# Designing a minibinder against peptide-methionine (R)-S-oxide reductase

The target was peptide-methionine (R)-S-oxide reductase from Alphaproteobacteria.

Target sequence: MKQALNRRRFLKGTAIATAGMTMSHTASADLVAGQDGYPYEITKTDAEWRAQLGDFAFGILREGKTEPEGSSPMLEDKRAGHFECKGCDLPLYQSIFRVYPGKGWVFFRVAEPNSLLAGIDGPNGATMDPNFNALLEGTPELGELFSIEVHCRRCGSHMGHILPIKGQALHCIDGTSLNLVPA

Starting binder: MKELYEKIRKMDFDELEAFLEENFPESVFPDVKEMVRILRKADEGYGHVSVEEGDKLFDAYLRMLKSKGNDISEEKAFALFLALKDAALRGRR

Predicted complex (target, then binder):
């Protein structure tokens, strides 16, 4: 997950470090949440989102950053219930579908119906620099490049990616993007 | 790898389907057709599909990779996936 931010959208401007201006995986700022033309049900200014979420969560939900591996307290929260979008409270996942593959993010097998959109090349899609990714054969980061971004259908907030773990497609979600509602 | 990626990203969806059918066994042609169908829909929908269709796309892709066994390197599989994702964006521009 973390490597994806540095390898995201190489075709759109990161193949050569995004024309030398930015070396960050956020160089694809044209993919900021809610600004892709899709008619989201909830629209707020960046200032309103930042006031609601705080700077750290804003960076993840609205700017498509990935939280540091292992950093979310949600990793240790095993209570039953459901998970909602931190931005808008739309139900996204049920705890019965949560799985624990031994990785540092929150994983699910399947989302609630009609909860998310899959951005095939969504606001924070995977890095697409074939020169760098082709050289990383056999690395752990290669699996992160086989991903589809998912974001909240209602407000557009970035959640994470569908990616392969041991040959199975799982939803790899930033814990910061979720609120747990205990049963 | 770079040459494969550049070749695929220039194909229209009919060409992409034919190319995949030339390079994958008949046992996964339903998966090829499903993947191309979903990519067309994403292209028409500003790069978006439902999460259910995203799941189906990824599952079809994984079955296609499995059908090759050791016949395709991870590097080529990765370039193929990136090219398919890039192809879905052609209609957004």
């Amino acid at each position: 997950m973390k490597q994806a931010l540095n390898r995201r959208r190489f075709l759109k401007g990161t193949a050569i470090a995004t024309a030398g201006m930015t070396m960050s995986h956020t160089a694809s700022a044209d993919l900021v949440a809610g600004q892709d033309g899709y008619p989201y049900e909830i629209t707020k200014t960046d200032a309103e989102w930042r006031a609601q979420l705080g700077d750290f969560a804003f960076g993840i939900l609205r700017e498509g950053k990935t939280e540091p591996e292992g950093s979310s307290p949600m990793l240790e929260d095993k209570r039953a219930g459901h998970f909602e979008c931190k931005g808008c409270d739309l139900p996204l996942y049920q705890s019965i579908f949560r799985v624990y593959p031994g990785k540092g993010w929150v994983f699910f097998r399947v989302a609630e119906p009609n909860s998310l959109l899959a951005g095939i090349d969504g606001p924070n899609g995977a890095t697409m620099d074939p020169n760098f990714n082709a050289l990383l054969e056999g690395t752990p980061e290669l699996g992160e490049l086989f991903s589809i971004e998912v974001h909240c259908r209602r407000c557009g907030s970035h959640m994470g990616h569908i990616l392969p773990i041991k040959g199975q497609a799982l939803h790899c979600i930033d814990g910061t993007s979720l609120n747990l509602v205990p049963a | 790898m770079k040459e494969l990626y550049e070749k695929i990203r220039k194909m229209d969806f009919d060409e992409l389907e034919a190319f995949l059918e030339e390079n994958f066994p008949e046992s996964v042609f339903p998966d090829v057709k499903e993947m191309v169908r979903i990519l067309r829909k994403a292209d028409e929908g500003y790069g978006h599909v439902s999460v259910e269709e995203g799941d189906k796309l990824f599952d079809a892709y994984l079955r296609m990779l499995k059908s090759k066994g050791n016949d395709i390197s991870e590097e080529k599989a990765f370039a193929l996936f990136l090219a398919l994702k890039d192809a879905a964006l052609r209609g957004r521009r």

All structures and binding effects described here came from computation rather than experiment.

## L62I

L62I, in the binder's fourth helix, scored about level with the starting design, which remained the reference. Leucine had packed against target P164 and A169. Isoleucine, which branches closer to the backbone, kept only A169 as the pose shifted, so the P164 contact seemed dispensable.

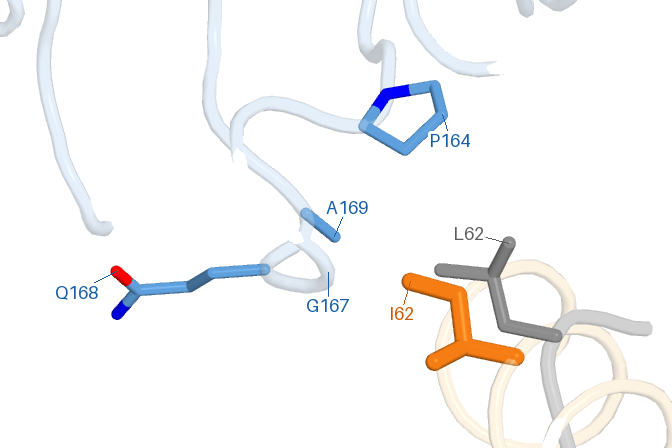
L62I beside target P164, Q168 and A169, with the old side chain gray, the new one orange and target residues blue. These views use one predicted model apiece and draw its polar contacts as dashes; the text counts only contacts that most of the models share.

## D55F

Predicted affinity fell sharply with D55F. The aspartate, in helix 4, had hydrogen-bonded to target H171. Phenylalanine offers a bulky ring with no polar group to take over that bond, and the variant could not be placed reliably on the target.

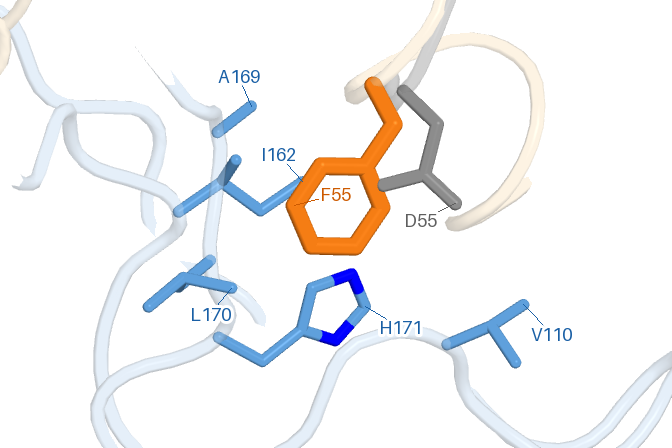
D55F laid onto the reference pose, near target V110, I162 and H171.

## D55Y

D55Y also scored far below the reference. Tyrosine can form hydrogen bonds, but its hydroxyl is uncharged and lies much farther from the backbone than aspartate's carboxylate. It was probably a poor partner for target H171, although the modelled complex was too uncertain to show this.

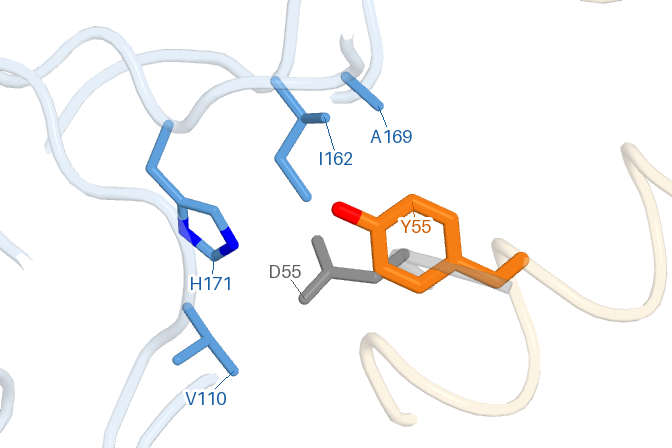
D55Y near target V110, I162 and H171.

## L57H

L57H was predicted to impair binding severely. This helix 4 leucine had rested against target I148, a pairing of two hydrocarbon side chains. No dependable pose emerged with histidine, whose polar ring may have been costly to bury there.

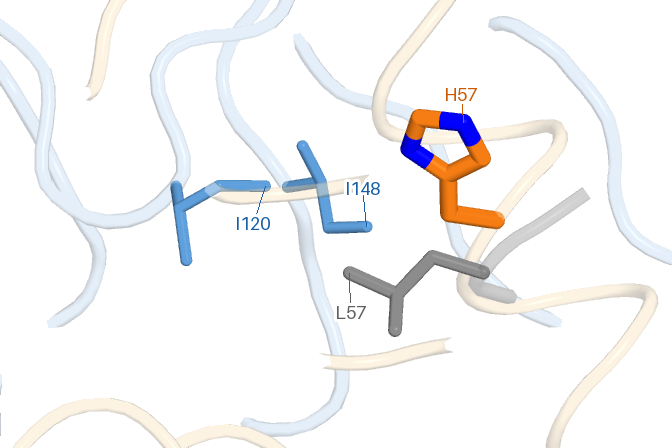
L57H laid onto the reference pose, near target I120 and I148.

## V49A

V49A was predicted to be tolerated, with no gain to carry forward. This binder loop residue hydrogen-bonded to target A118, backbone to backbone, so the bond did not require valine's side chain. Alanine preserved it and touched target I120, while binder G47 gained a backbone bond to target D121.

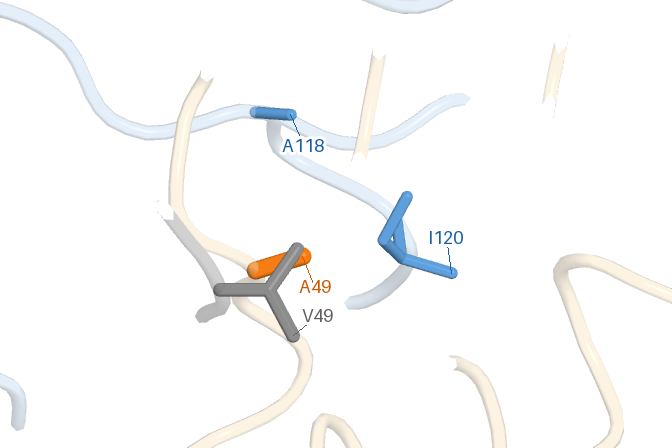
V49A beside target A118 and I120.

## E74V

Predicted affinity hardly moved with E74V, and the reference stood. The glutamate, in helix 5, had only grazed target L142 and F146, and valine made no lasting contact. New packing of binder L57 on target I120 and binder K85 on target D121 brought no net benefit.

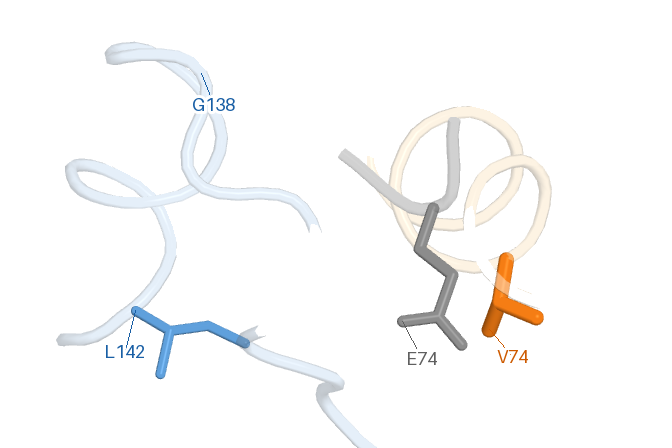
E74V near target G138 and L142.

## G47F

The G47F variant was predicted to bind much more weakly. The loop glycine had made a backbone hydrogen bond to target I120. Phenylalanine instead packed against target A33, G119 and D121, and the pose shifted. Binder H48 lost its packing on target D36, and binder V51 lost target A111. The ring apparently won its contacts by disturbing the surrounding loop.

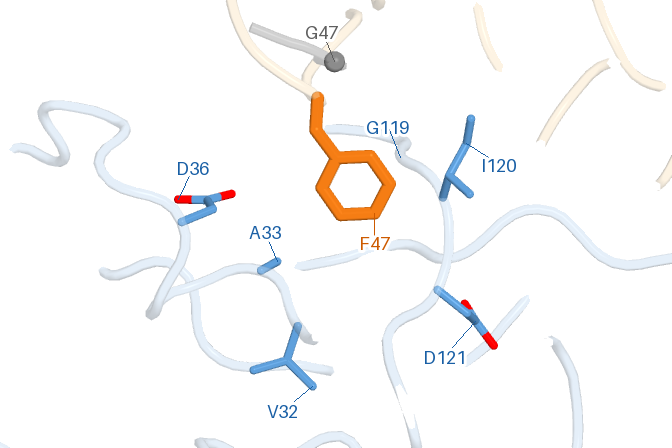
G47F among target A33, G119, I120 and D121.

## Y61L

Y61L scored much like the reference and was not kept. In helix 4, leucine packed against target F146, which tyrosine had only brushed. As the pose shifted, binder F81 reached target L145 and binder K85 reached target D121. Extra contacts alone did not make a better design.

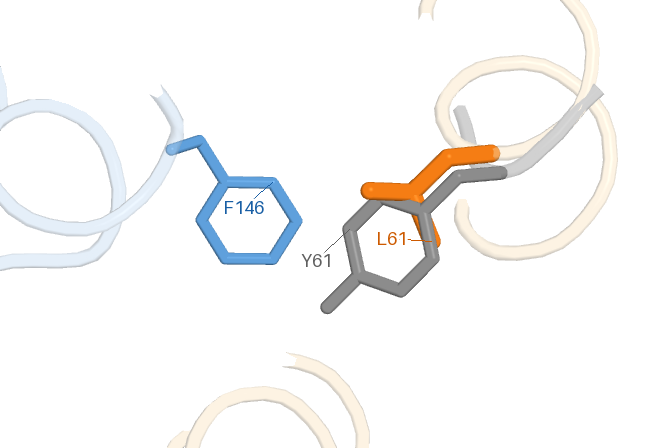
Y61L beside target F146.

## F58R

F58R was predicted to be highly damaging. The helix 4 phenylalanine had lain across a largely nonpolar target patch formed by F146, S147, I148, I162, L163, P164 and A169. Arginine gave no trustworthy pose, plausibly because this patch had no acidic side chain to compensate a buried positive charge.

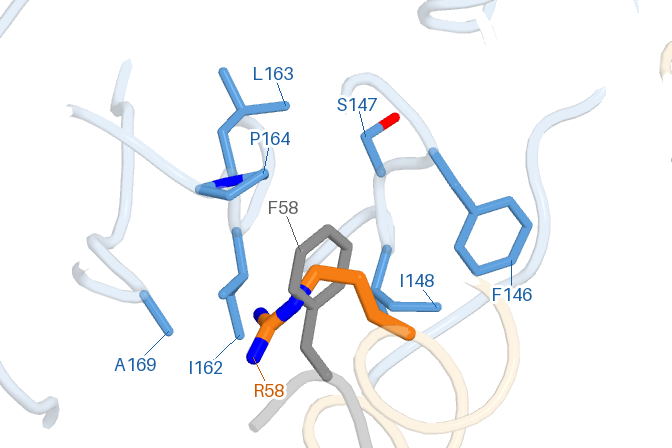
F58R near target F146, I148, I162, P164 and A169.

## D55V

With D55V, predicted affinity dropped steeply and the binder's placement became uncertain. Valine is compact, so ring bulk could not explain all the losses at this position. Every replacement had removed the carboxylate, which pointed to its hydrogen bond with target H171 as the likely requirement.

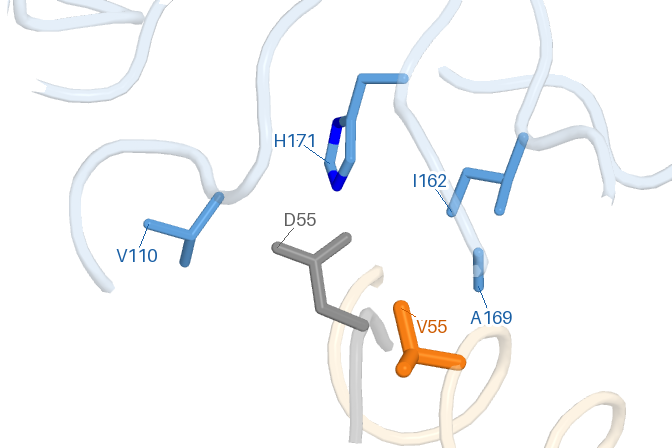
D55V near target V110, I162 and H171.

## V49W

V49W scored far below the reference and yielded no reliable complex. Both valine and alanine had allowed the backbone bond to target A118. Tryptophan was probably too large to let the two backbones approach so closely.

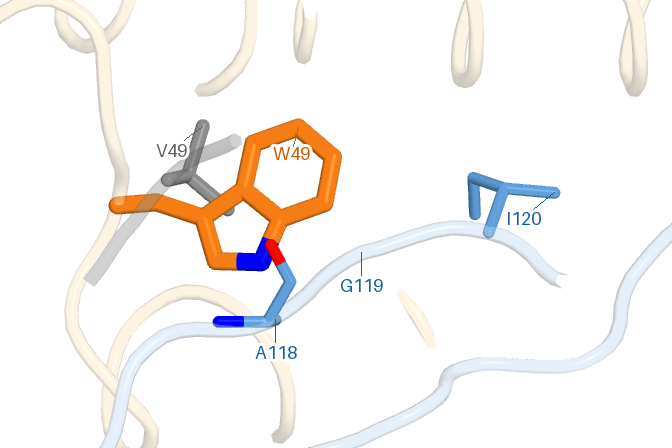
V49W near target A118, G119 and I120.

## G47V

G47V was predicted to impair binding, though less than G47F. Valine retained the backbone bond to target I120 and packed on target D121. Binder Y46 and E74 gained target P39 and P140, respectively, while binder F58 lost target S147. These contacts did not clearly explain the decline, but both swaps suggested that the loop benefited from glycine's small size or backbone freedom.

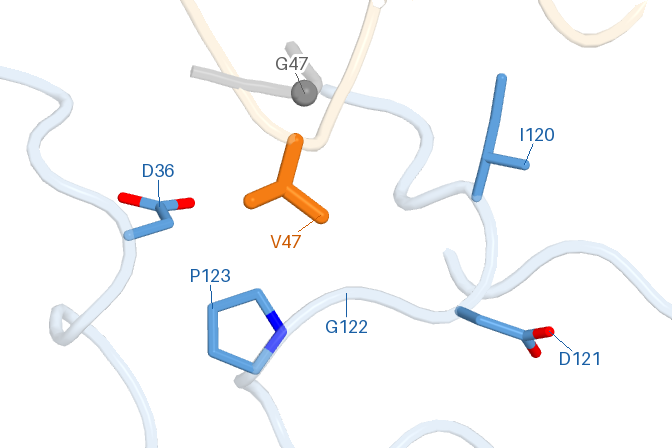
G47V beside target I120, D121 and G122.

## G54R

A large fall in predicted affinity followed G54R. This helix 4 glycine had been in faint contact with target A118, I148 and I162. Arginine left the pose unresolved, probably because a long, charged side chain could not fit against that nonpolar surface. A residue with little contact may still matter by leaving room.

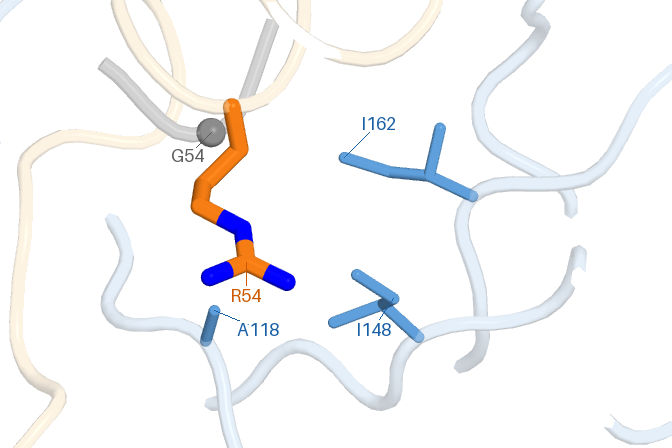
G54R near target A118, I148 and I162.

## M1Y

M1Y left predicted affinity essentially unchanged and was set aside. The pose shifted, but neither methionine nor tyrosine at the binder's N-terminus made a persistent contact with the target.

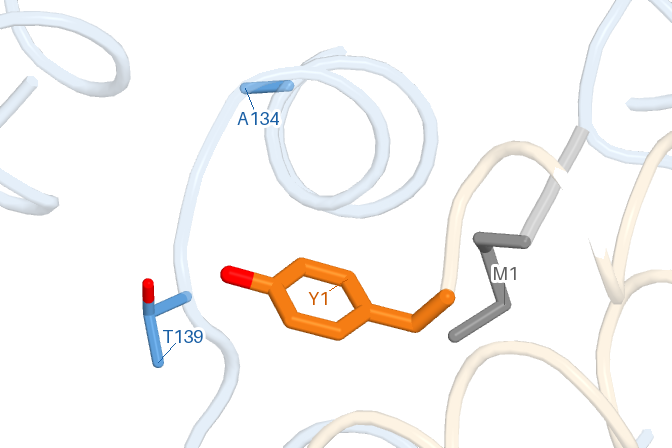
M1Y with target A134 and T139.

## A42L

Predicted affinity rose with A42L, which became the new reference. Alanine, in helix 3, had packed against target I120, whereas leucine only skimmed target A118, G119 and I120. The benefit may therefore have come from the accompanying shift in pose.

Binder Y5 gained packing on target F132, binder Y46 gained target P39, and binder L89 moved from target D121 to the more hydrophobic I120. These gains seemed to outweigh the loss of binder G47's backbone bond to target I120 and of binder H48's packing on target D36.

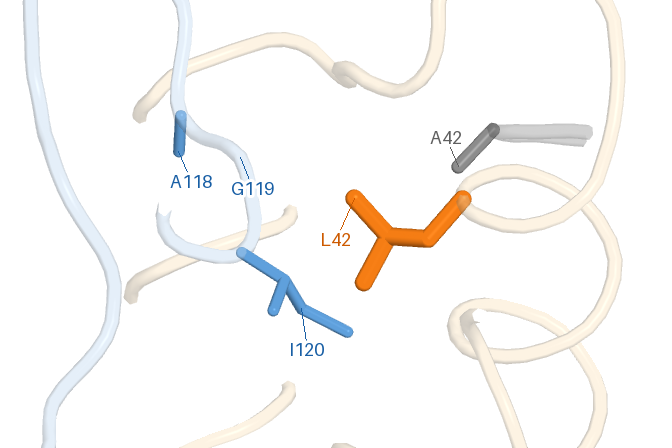
A42L beside target A118, G119 and I120.

## F58L

F58L, made on the A42L reference, was predicted to bind more tightly and became the reference in turn. Leucine gave up phenylalanine's contact with target I148 but kept I162, L163, P164 and A169. The pose shifted, and binder L62 gained packing on target P164. Together with F58R, this suggested that the patch needed a nonpolar side chain but not a ring, and that a smaller one let helix 4 settle better.

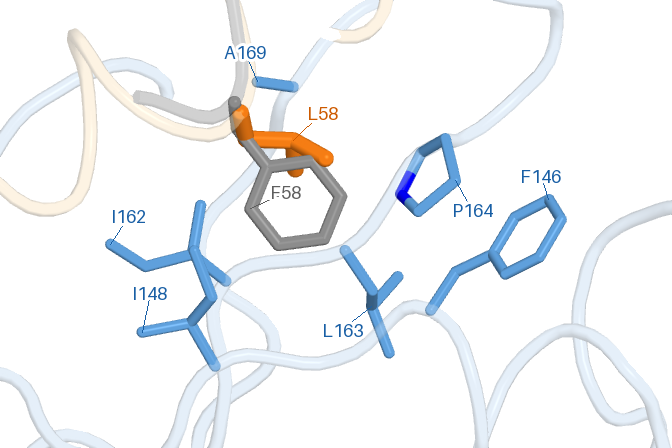
F58L with target I148, I162, L163, P164 and A169.

## L20A

L20A scored on a par with the reference, which stayed in place. Neither side chain at this helix 2 position engaged the target, yet the pose shifted. Binder L42 and L89 gained target G119 and G122, respectively, while binder L62 and L82 lost target P164 and F132. The exchanges apparently balanced out.

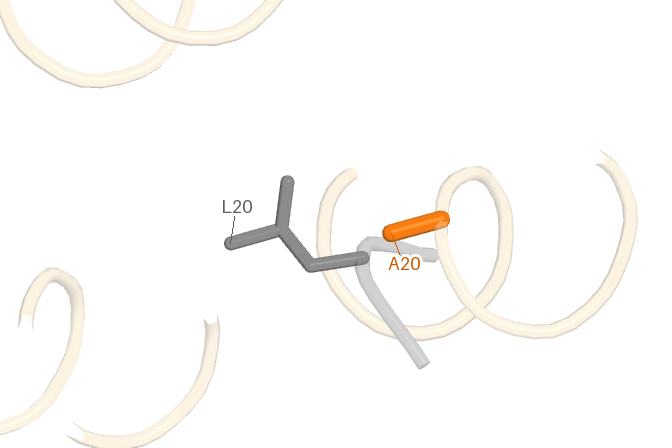
L20A, with no target residue close enough to draw.

## V32I

V32I was predicted to be neutral and was not retained. The swap added a methylene group in helix 3, where neither valine nor isoleucine held a contact with the target.

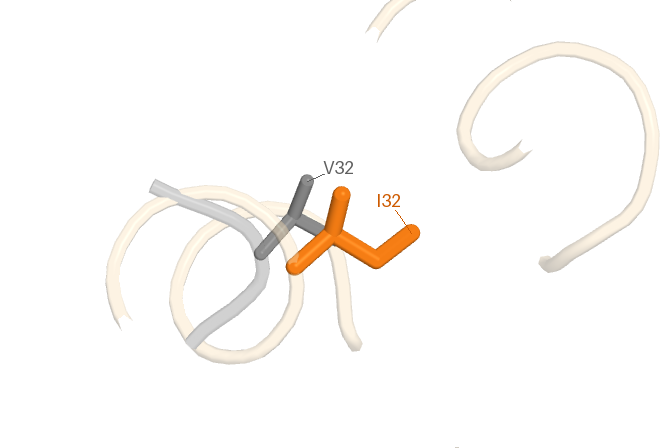
V32I, with no target residue near enough to show.

## The resulting design

The best design combined A42L and F58L. It scored far above the starting binder, and its interface was predicted with confidence.

Final binder: MKELYEKIRKMDFDELEAFLEENFPESVFPDVKEMVRILRKLDEGYGHVSVEEGDKLLDAYLRMLKSKGNDISEEKAFALFLALKDAALRGRR

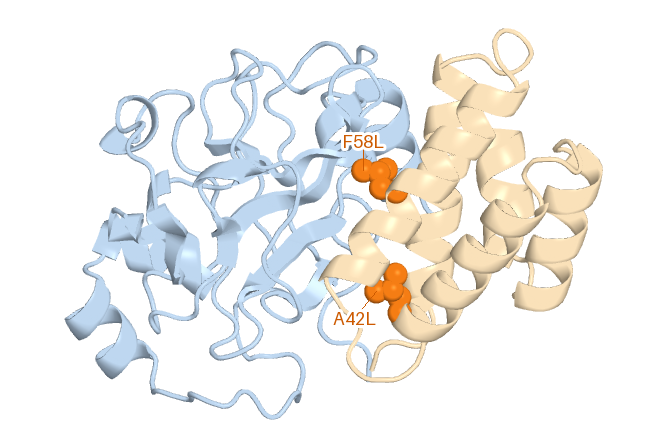
The whole final complex, with the target pale blue, the binder pale orange and the swapped side chains, L42 and L58, as orange spheres.

## What the predictions favored

The predictions favored an interface built around the binder's fourth helix and the loop before it. Position 55 called for aspartate facing target H171. Position 58 suited a nonpolar side chain, leucine more than phenylalanine, against target I162, L163, P164 and A169. Beside it, position 57 favored leucine on target I148, and position 62 accepted leucine or isoleucine.

Close approach seemed to require small residues: glycine at binder positions 47 and 54, and valine or alanine at 49, whose backbone paired with target A118. In helix 3, leucine at 42 was preferred to alanine beside target I120.

Other modelled contacts went untested by swaps. Binder H48, V51 and E52 hydrogen-bonded to target D36, L116 and N114, respectively. Binder F78 and F81 covered the hydrophobic surface around target L145, binder Y5 and L82 met target F132, and binder K85 and L89 packed on target I120.

The changes to avoid were removing the carboxylate at binder position 55, putting polar or charged groups at 57 or 58, and adding bulk at 47, 49 or 54. Swaps at the fringe of the interface or away from it offered no predicted gain.